# Shaping a nanobody against a bacterial SCP2 domain

A phenylalanine on a target helix, with a methionine beside it, marked the site studied here. The target was a bacterial SCP2 domain-containing protein, and the binder was a nanobody.

Target sequence: MAVQFLSDEFMTQATAQLNNSDAFKTAISGLTLDVQFIVTDVPDGDTINYALTIADGNAEMSLTTLPDFDASITSAYETATSISRGELNTQMAFMTGKIKIGGNPSKLIMHQNVFVEFANALKTMDVEYAA

Starting nanobody: QVQLVESGGGVVQTGDSLMLSCTVSGHISNIIMTGWFRQTPRKQREFVAAIVALNGRTIYGNSVKGRFTVSRDNAKNMVYLRMNSLKPEDTAVYFCAVFLLTDSPASFIFNVDYWGQGTQVTVSS

The predicted pose of the binder on its target:
């Protein structure tokens, strides 16, 4: 069943996909990592804040603003949807300034395999995009 | 194919400064970022600093922020690491690293594609 991109149901389904992925679960073994995602310029004018929290061999995605986080990733809504659809290369988005990294960038750099497997686990989701 | 050659390592004392150089050669058109990592014998390789190819923006590891500066000379295809206020805990092999643009949808922003052979920095007390 298709879920709306970045909806509450999207977070619930993404959480299930992450925790059911053997490769992702291996990548996060022994890791504590909190990442804040900030999506700006949403069509309704709001900002969407969601988080990936990793601890005790499990991960959770939730619509929340963390009081503390290791790193943050900021992008416009259009950038986020384009990446999710496979239409925009994430490295190119970073190089051209469409993705901005805050907090402690070493936490993202030193755990690259987590984010590779994050993307792989979410790839199978049936996602609906606005307009 | 990219080749990386580091130079400028050596033995210095606590509080000294040192500048490392990395010559970048080969097929360089796809480089998104060039940077520095370091490693001691019993620890995982640690990120030190990087510079973004397109716009020159710099990124620093927290342990070196404020003390180290990454810079580049595009005409010479060189990237530098100036290390100030050196401490014994900065002792490590320092590696130049290159991050390439790839078409892989599973690629992460910070995937290192090429490593140099490393240059030793030793900071004595």
């Amino acid at each position: 069943m298709a879920v709306q991109f970045l909806s509450d149901e999207f977070m619930t389904q993404a959480t299930a996909q992450l925790n059911n992925s053997d490769a992702f679960k291996t990548a996060i073994s022994g890791l504590t990592l909190d990442v804040q995602f900030i999506v700006t310029d949403v069509p309704d004018g709001d900002t969407i804040n969601y988080a990936l929290t990793i601890a005790d061999g499990n991960a959770e995605m939730s619509l929340t603003t963390l009081p503390d986080f290791d790193a943050s990733i900021t992008s416009a809504y259009e950038t986020a949807t384009s990446i999710s659809r496979g239409e925009l290369n994430t490295q190119m988005a970073f190089m051209t300034g469409k993705i901005k990294i805050g907090g402690n960038p070493s936490k993202l750099i030193m755990h690259q395999n987590v984010f590779v497997e994050f993307a792989n686990a979410l790839k199978t989701m049936d996602v609906e995009y606005a307009a | 194919q990219v080749q990386l050659v580091e130079s400028g390592g050596g033995v210095v004392q606590t509080g000294d400064s040192l500048m490392l150089s990395c010559t970048v050669s080969g097929h360089i058109s796809n480089i998104i970022m060039t940077g520095w990592f370091r490693q001691t014998p019993r620890k995982q390789r640690e990120f030190v600093a990087a510079i973004v190819a397109l716009n020159g923006r710099t990124i620093y590891g927290n342990s070196v922020k404020g003390r180290f500066t990454v810079s580049r000379d595009n005409a010479k295809n060189m990237v530098y690491l100036r290390m100030n206020s050196l401490k014994p805990e900065d002792t490590a092999v320092y590696f130049c690293a290159v991050f390439l643009l790839t078409d892989s949808p599973a690629s992460f922003i910070f995937n290192v594609d090429y490593w140099g052979q490393g240059t030793q920095v030793t900071v004595s007390s």

No experiment stands behind these structures or binding outcomes; all were computed. Numbering runs sequentially along each chain, without an antibody scheme.

Initially, the binder's CDR1 and CDR2 lay against the target's Q91 and F94–T96, while CDR3 reached from target N89 to F115. Framework residues F37 and F47 covered target I109. Every replacement was made in the binder, and each mutant was compared with the baseline, the best design up to that point.

## L54M, N55H, L100P and L101I

The prediction was that L54M, N55H, L100P and L101I weakened binding. In CDR2, H55 gained a hydrogen bond to the backbone of target M95, but M54 lost target T96. In CDR3, P100 kept its backbone bond to target Q91, while I101 shifted from target M92 to M95. Hydrogen bonds lost elsewhere may have outweighed the gain.

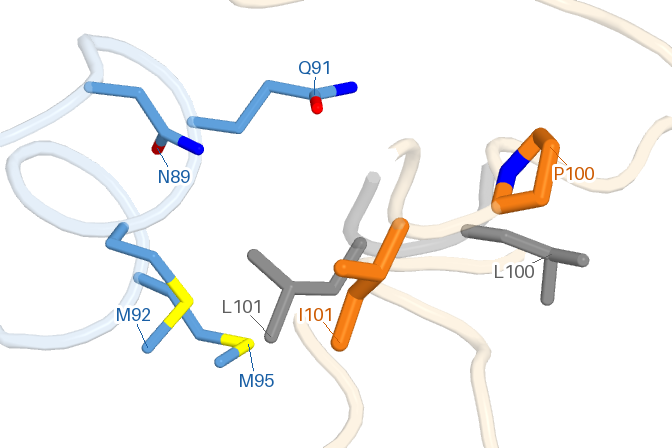
Binder L101I and L100P near target N89, Q91, M92 and M95, with old side chains gray, new ones orange and target residues blue. These views use one predicted model apiece and draw its polar contacts as dashes; the text goes by what most predictions agree on, which may be fewer bonds.

## I32K, L54I, L101F and I109V

Compared with the baseline, I32K, L54I, L101F and I109V produced looser predicted binding. Binder K32 lost target Q91, I54 made no steady contact, and F101 exchanged target M92 for Q91 and M95. Binder V109 left target T90 and F94 for Q112 and V116. Thinner coverage of the hydrophobic patch around F94 was a plausible cost.

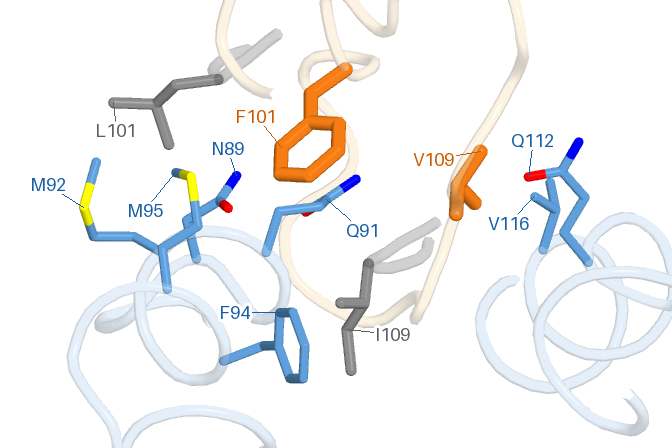
Binder I109V and L101F near target Q91, M92, F94, M95, Q112 and V116.

## I59A and S107W

After I59A and S107W, the binder was expected to bind more loosely. Binder I59 had rested on target F94 and P105, whereas the short alanine only grazed F94. W107 in CDR3 gained a backbone bond to target T90, apparently too little to offset the reduced CDR2 packing.

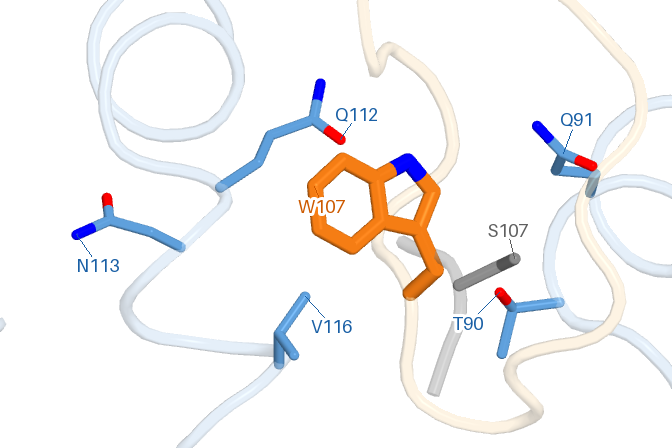
Binder S107W near target T90, Q91, Q112 and V116.

## F110L and N111F

Following F110L and N111F, the modelled complex was less stable. The binder's F110 ring had spanned target F94, L108 and I109; leucine kept only I109, though it added a backbone bond to target Q112. Binder F111 reached target V116 but lacked asparagine's side-chain bond to Q112. Leucine may have been too small to bridge the two target helices.

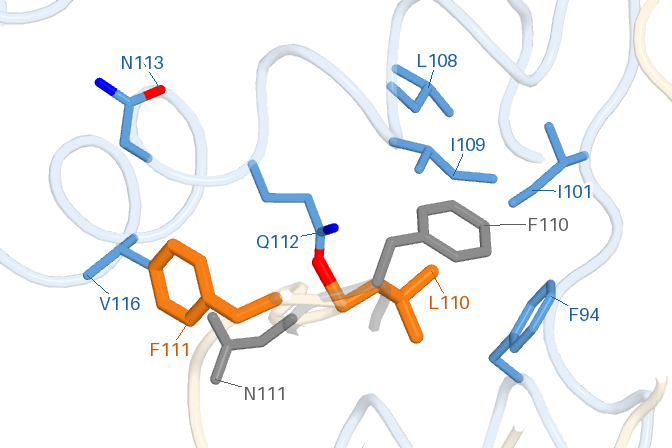
Binder F110L and N111F near target F94, L108, I109, Q112 and V116.

## V52S, I59S, L100I and D103G

The models suggested that V52S, I59S, L100I and D103G weakened binding greatly. The mutant could not be placed reliably, so its contacts were unknown. Binder V52 and I59 had both covered target F94, and small polar serines would be poor partners for that ring.

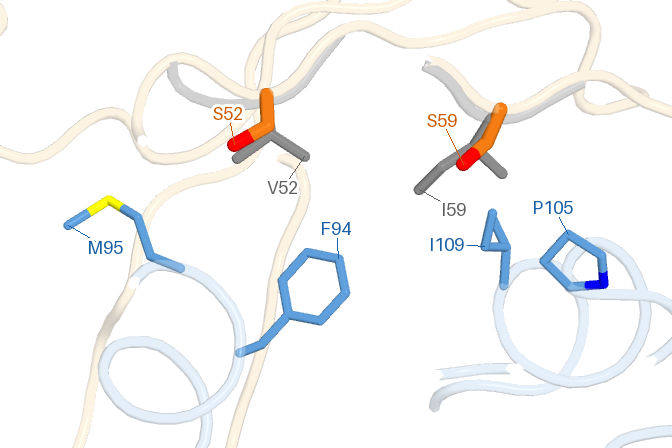
Binder I59S and V52S, laid onto the earlier design's pose, near target F94, M95, P105 and I109.

## A106F, S107A, F108W and I109P

Relative to the baseline, A106F, S107A, F108W and I109P gave tighter predicted binding. Binder W108 kept phenylalanine's packing on target L108, Q112 and F115, and added a hydrogen bond to the L108 backbone, which an indole NH can donate. Binder F106 settled on target G86, A107 on Q91, and P109 on Q91 and F94. Proline may also have stiffened the loop, though no replacement was tested alone. All four entered the baseline.

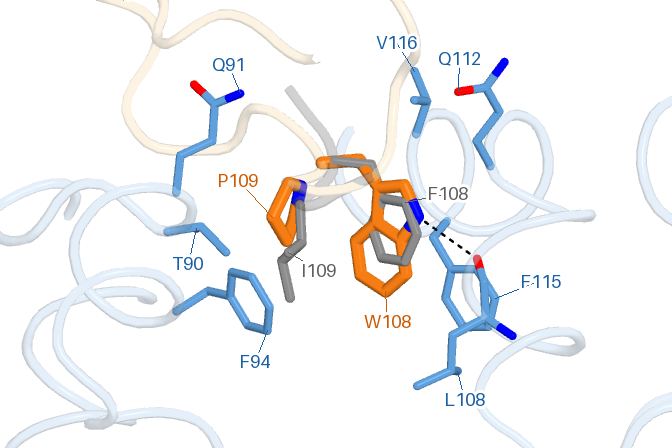
Binder F108W and I109P near target Q91, F94, L108, Q112 and F115.

## L100E and V112F

After L100E and V112F, the binder was predicted to hold less tightly. Both CDR3 positions kept their backbone bonds, to target Q91 and Q112 respectively. The contacts did not explain the decline.

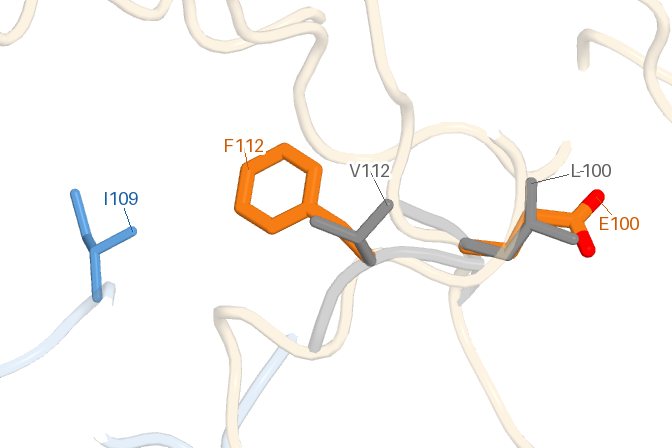
Binder V112F and L100E, with target I109.

## I32F, M33E, L101A and N111T

Following I32F, M33E, L101A and N111T, the computed complex was far less stable. Binder F32 preserved the contacts with target Q91 and M95, but E33 largely abandoned F94 and A101 lost M92. Binder T111 no longer hydrogen-bonded to target Q112. A charge beside an aromatic ring, combined with a shortened leucine, plausibly undermined the hydrophobic packing.

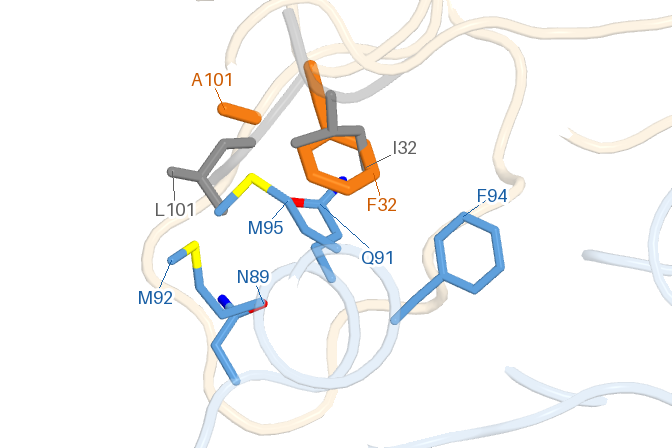
Binder I32F and L101A near target Q91, M92, F94 and M95.

## R57D, I59F, L100Q and N111D

The prediction was that R57D, I59F, L100Q and N111D weakened binding. Binder R57 had hydrogen-bonded to the backbone of target F94 and M95; aspartate, unable to donate such bonds, formed a salt bridge with target K100. Binder F59 and Q100 kept their predecessors' contacts, while D111 lost its bonds to target Q112 and W108 lost target L108. The salt bridge apparently did not repay these losses.

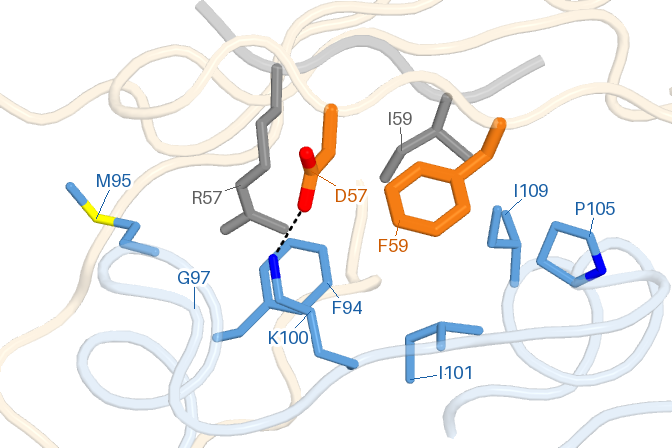
Binder I59F and R57D near target F94, M95, K100, I101 and P105.

## L101V and N111Y

Against the baseline, L101V and N111Y produced much looser predicted binding. Binder V101 kept target M92 but exchanged Q91 for M95. Binder Y111 still lay against target Q112, without the side-chain bond, and R57 lost its bond to target F94. These modest shifts did not readily explain so large a drop.

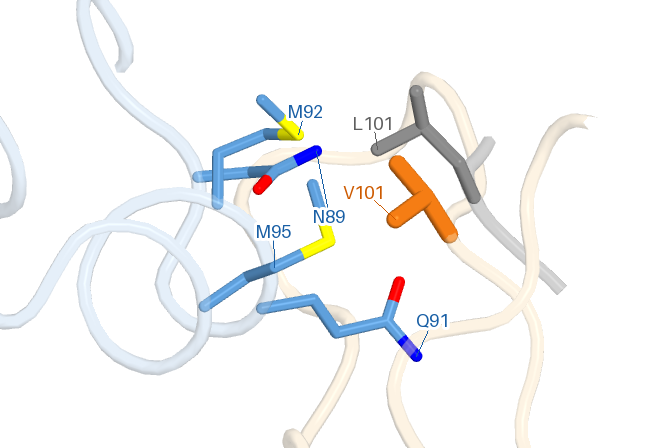
Binder L101V near target N89, Q91, M92 and M95.

## I32F and F110V

After I32F and F110V, the binder was expected to bind far more loosely. Binder F32 again retained target Q91 and M95. Binder V110, however, touched only target Q112, where phenylalanine had reached F94, I101, L108 and I109. As with F110L, a smaller side chain seemed unable to fill this hydrophobic space.

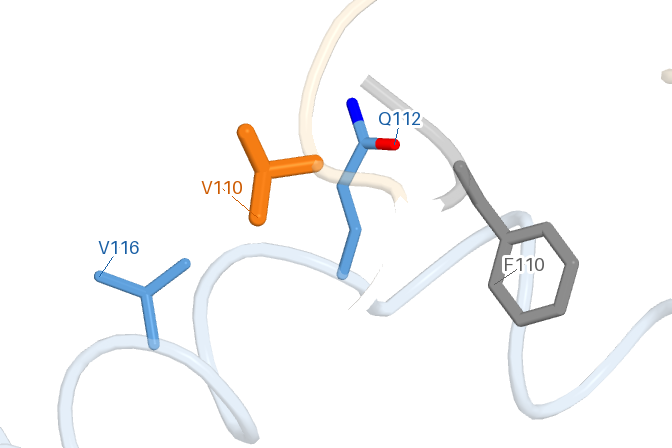
Binder F110V near target Q112 and V116, with the old binder laid onto the new pose.

## S104D and N111L

Following S104D and N111L, the modelled complex was more stable. Binder D104 gave up a backbone bond to target N89, and L111 lay against target Q112 without asparagine's hydrogen bonds. The only added contact was binder P109 on target T90, leaving the gain largely unexplained. Those polar bonds were evidently dispensable here, and both replacements joined the baseline.

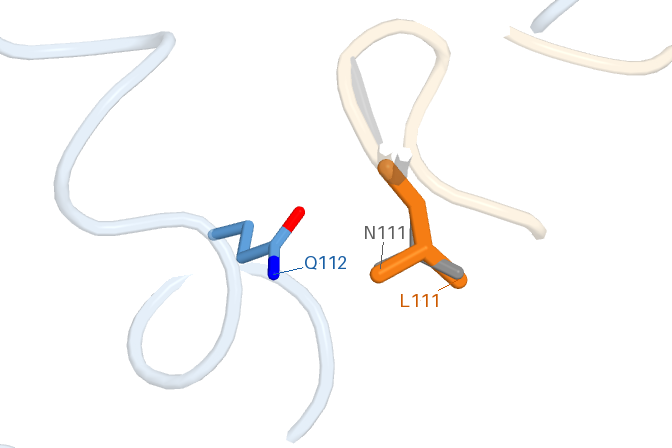
Binder N111L beside target Q112.

## V52M, L100T, P105N and F106M

The models suggested that V52M, L100T, P105N and F106M weakened binding. Binder M52 and T100 kept the old contacts. Binder N105 added a bond to the backbone of target G86, while M106 moved from target G86 and K123 to I83 and A119. Losing proline's rigidity, or binder R57's bond to target F94, may have mattered.

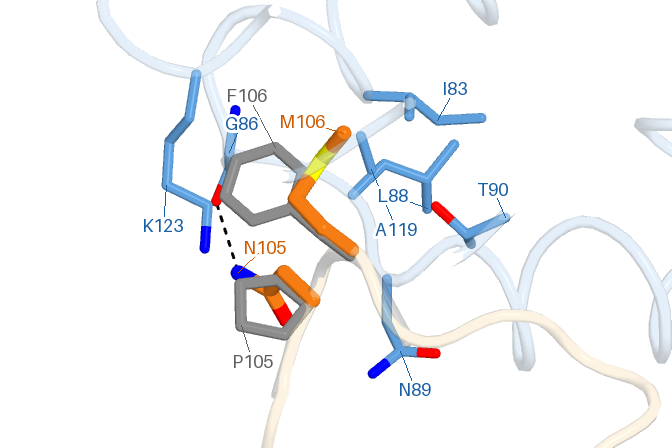
Binder P105N and F106M near target I83, G86, T90, A119 and K123.

## V52I and V112F

Compared with the baseline, V52I and V112F gave looser predicted binding. Binder I52 still covered target F94 and M95, and F112 kept its backbone bond to target Q112. Only binder I59's contact with target I101 disappeared, hardly a sufficient explanation.

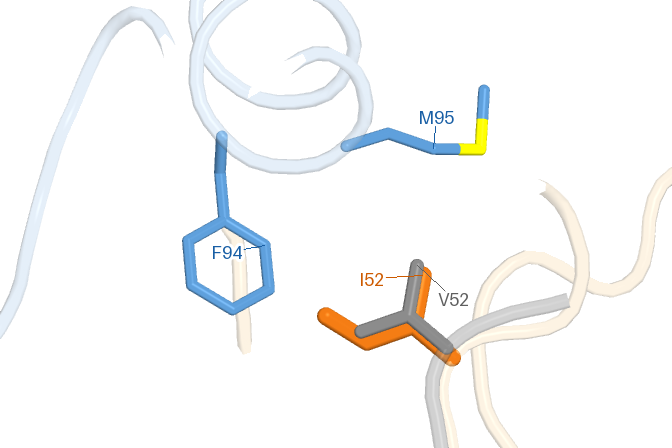
Binder V52I beside target F94 and M95.

## F99I, T102S and V112F

After F99I, T102S and V112F, the binder was expected to bind more tightly. Binder I99 brushed target Q91, where phenylalanine had made no steady contact. Binder S102 kept its backbone bonds to target N89 and Q91 but lost the side-chain bond, and F112 lost its bond to target Q112. Elsewhere, binder M33 gained target M95 and W108 bonded to Q91, although CDR2 shed some packing.

The cause was unclear, and V112F had also appeared in two weaker mutants, so its effect could not be read alone. All three replacements were carried forward.

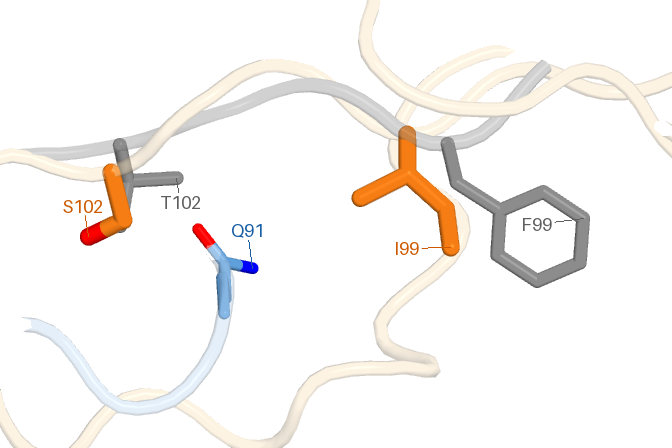
Binder T102S and F99I near target Q91.

## I59G, S102T and D104L

Following I59G, S102T and D104L, the computed complex was far less stable. Binder T102 kept its backbone bonds, and L104 gained one to target N89. Binder G59, lacking a side chain, lost target F94 and P105. Together with the alanine and serine mutants, this suggested a need for hydrophobic bulk at position 59.

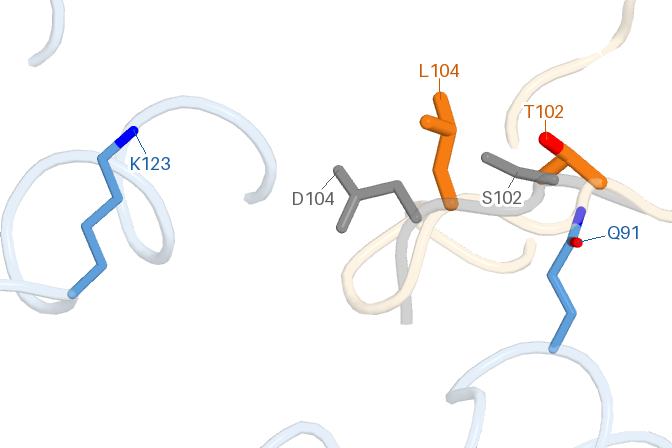
Binder S102T and D104L near target Q91 and K123.

## The overall best design

The best design carried F99I, T102S, S104D, A106F, S107A, F108W, I109P, N111L and V112F, all in CDR3. Its predicted binding was far better than the starting nanobody's, with a confidently modelled interface.

Final nanobody: QVQLVESGGGVVQTGDSLMLSCTVSGHISNIIMTGWFRQTPRKQREFVAAIVALNGRTIYGNSVKGRFTVSRDNAKNMVYLRMNSLKPEDTAVYFCAVILLSDDPFAWPFLFDYWGQGTQVTVSS

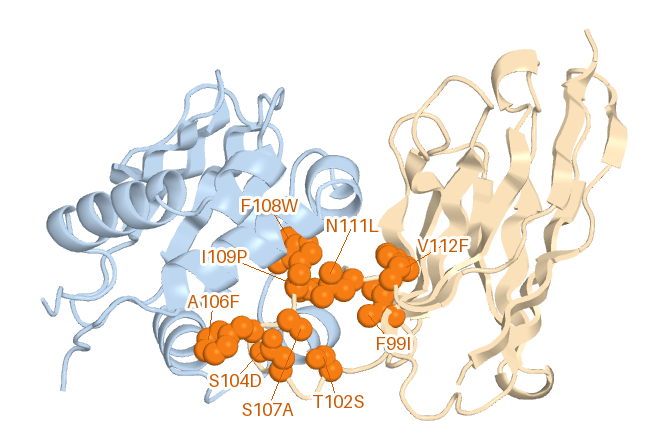
The whole final complex, with the target pale blue, the binder pale orange and side chains differing from the start as orange spheres.

## What this target wants from a binder

The predictions favored hydrophobic coverage of target F94, M95 and I109, supplied by binder I32, M33, V52, I59 and F110, with framework F37 and F47. They also favored leucine at binder 101 against target M92, and a donor such as R57 facing the F94 backbone.

In CDR3, the preferred combination placed an aromatic at 106 over target G86, compact residues at 107 and 109 against target Q91, and tryptophan at 108 against target L108, Q112 and F115. Main-chain bonds held the loop along target N89–Q91, while leucine at binder 111 sufficed beside target Q112.

The predictions disfavored mutants that shrank binder 59, 101 or 110, or put polar side chains in place of the hydrophobic ones covering target F94. An extra hydrogen bond or salt bridge did not assure improvement. Since replacements always came in groups, these preferences remained inferences about individual positions.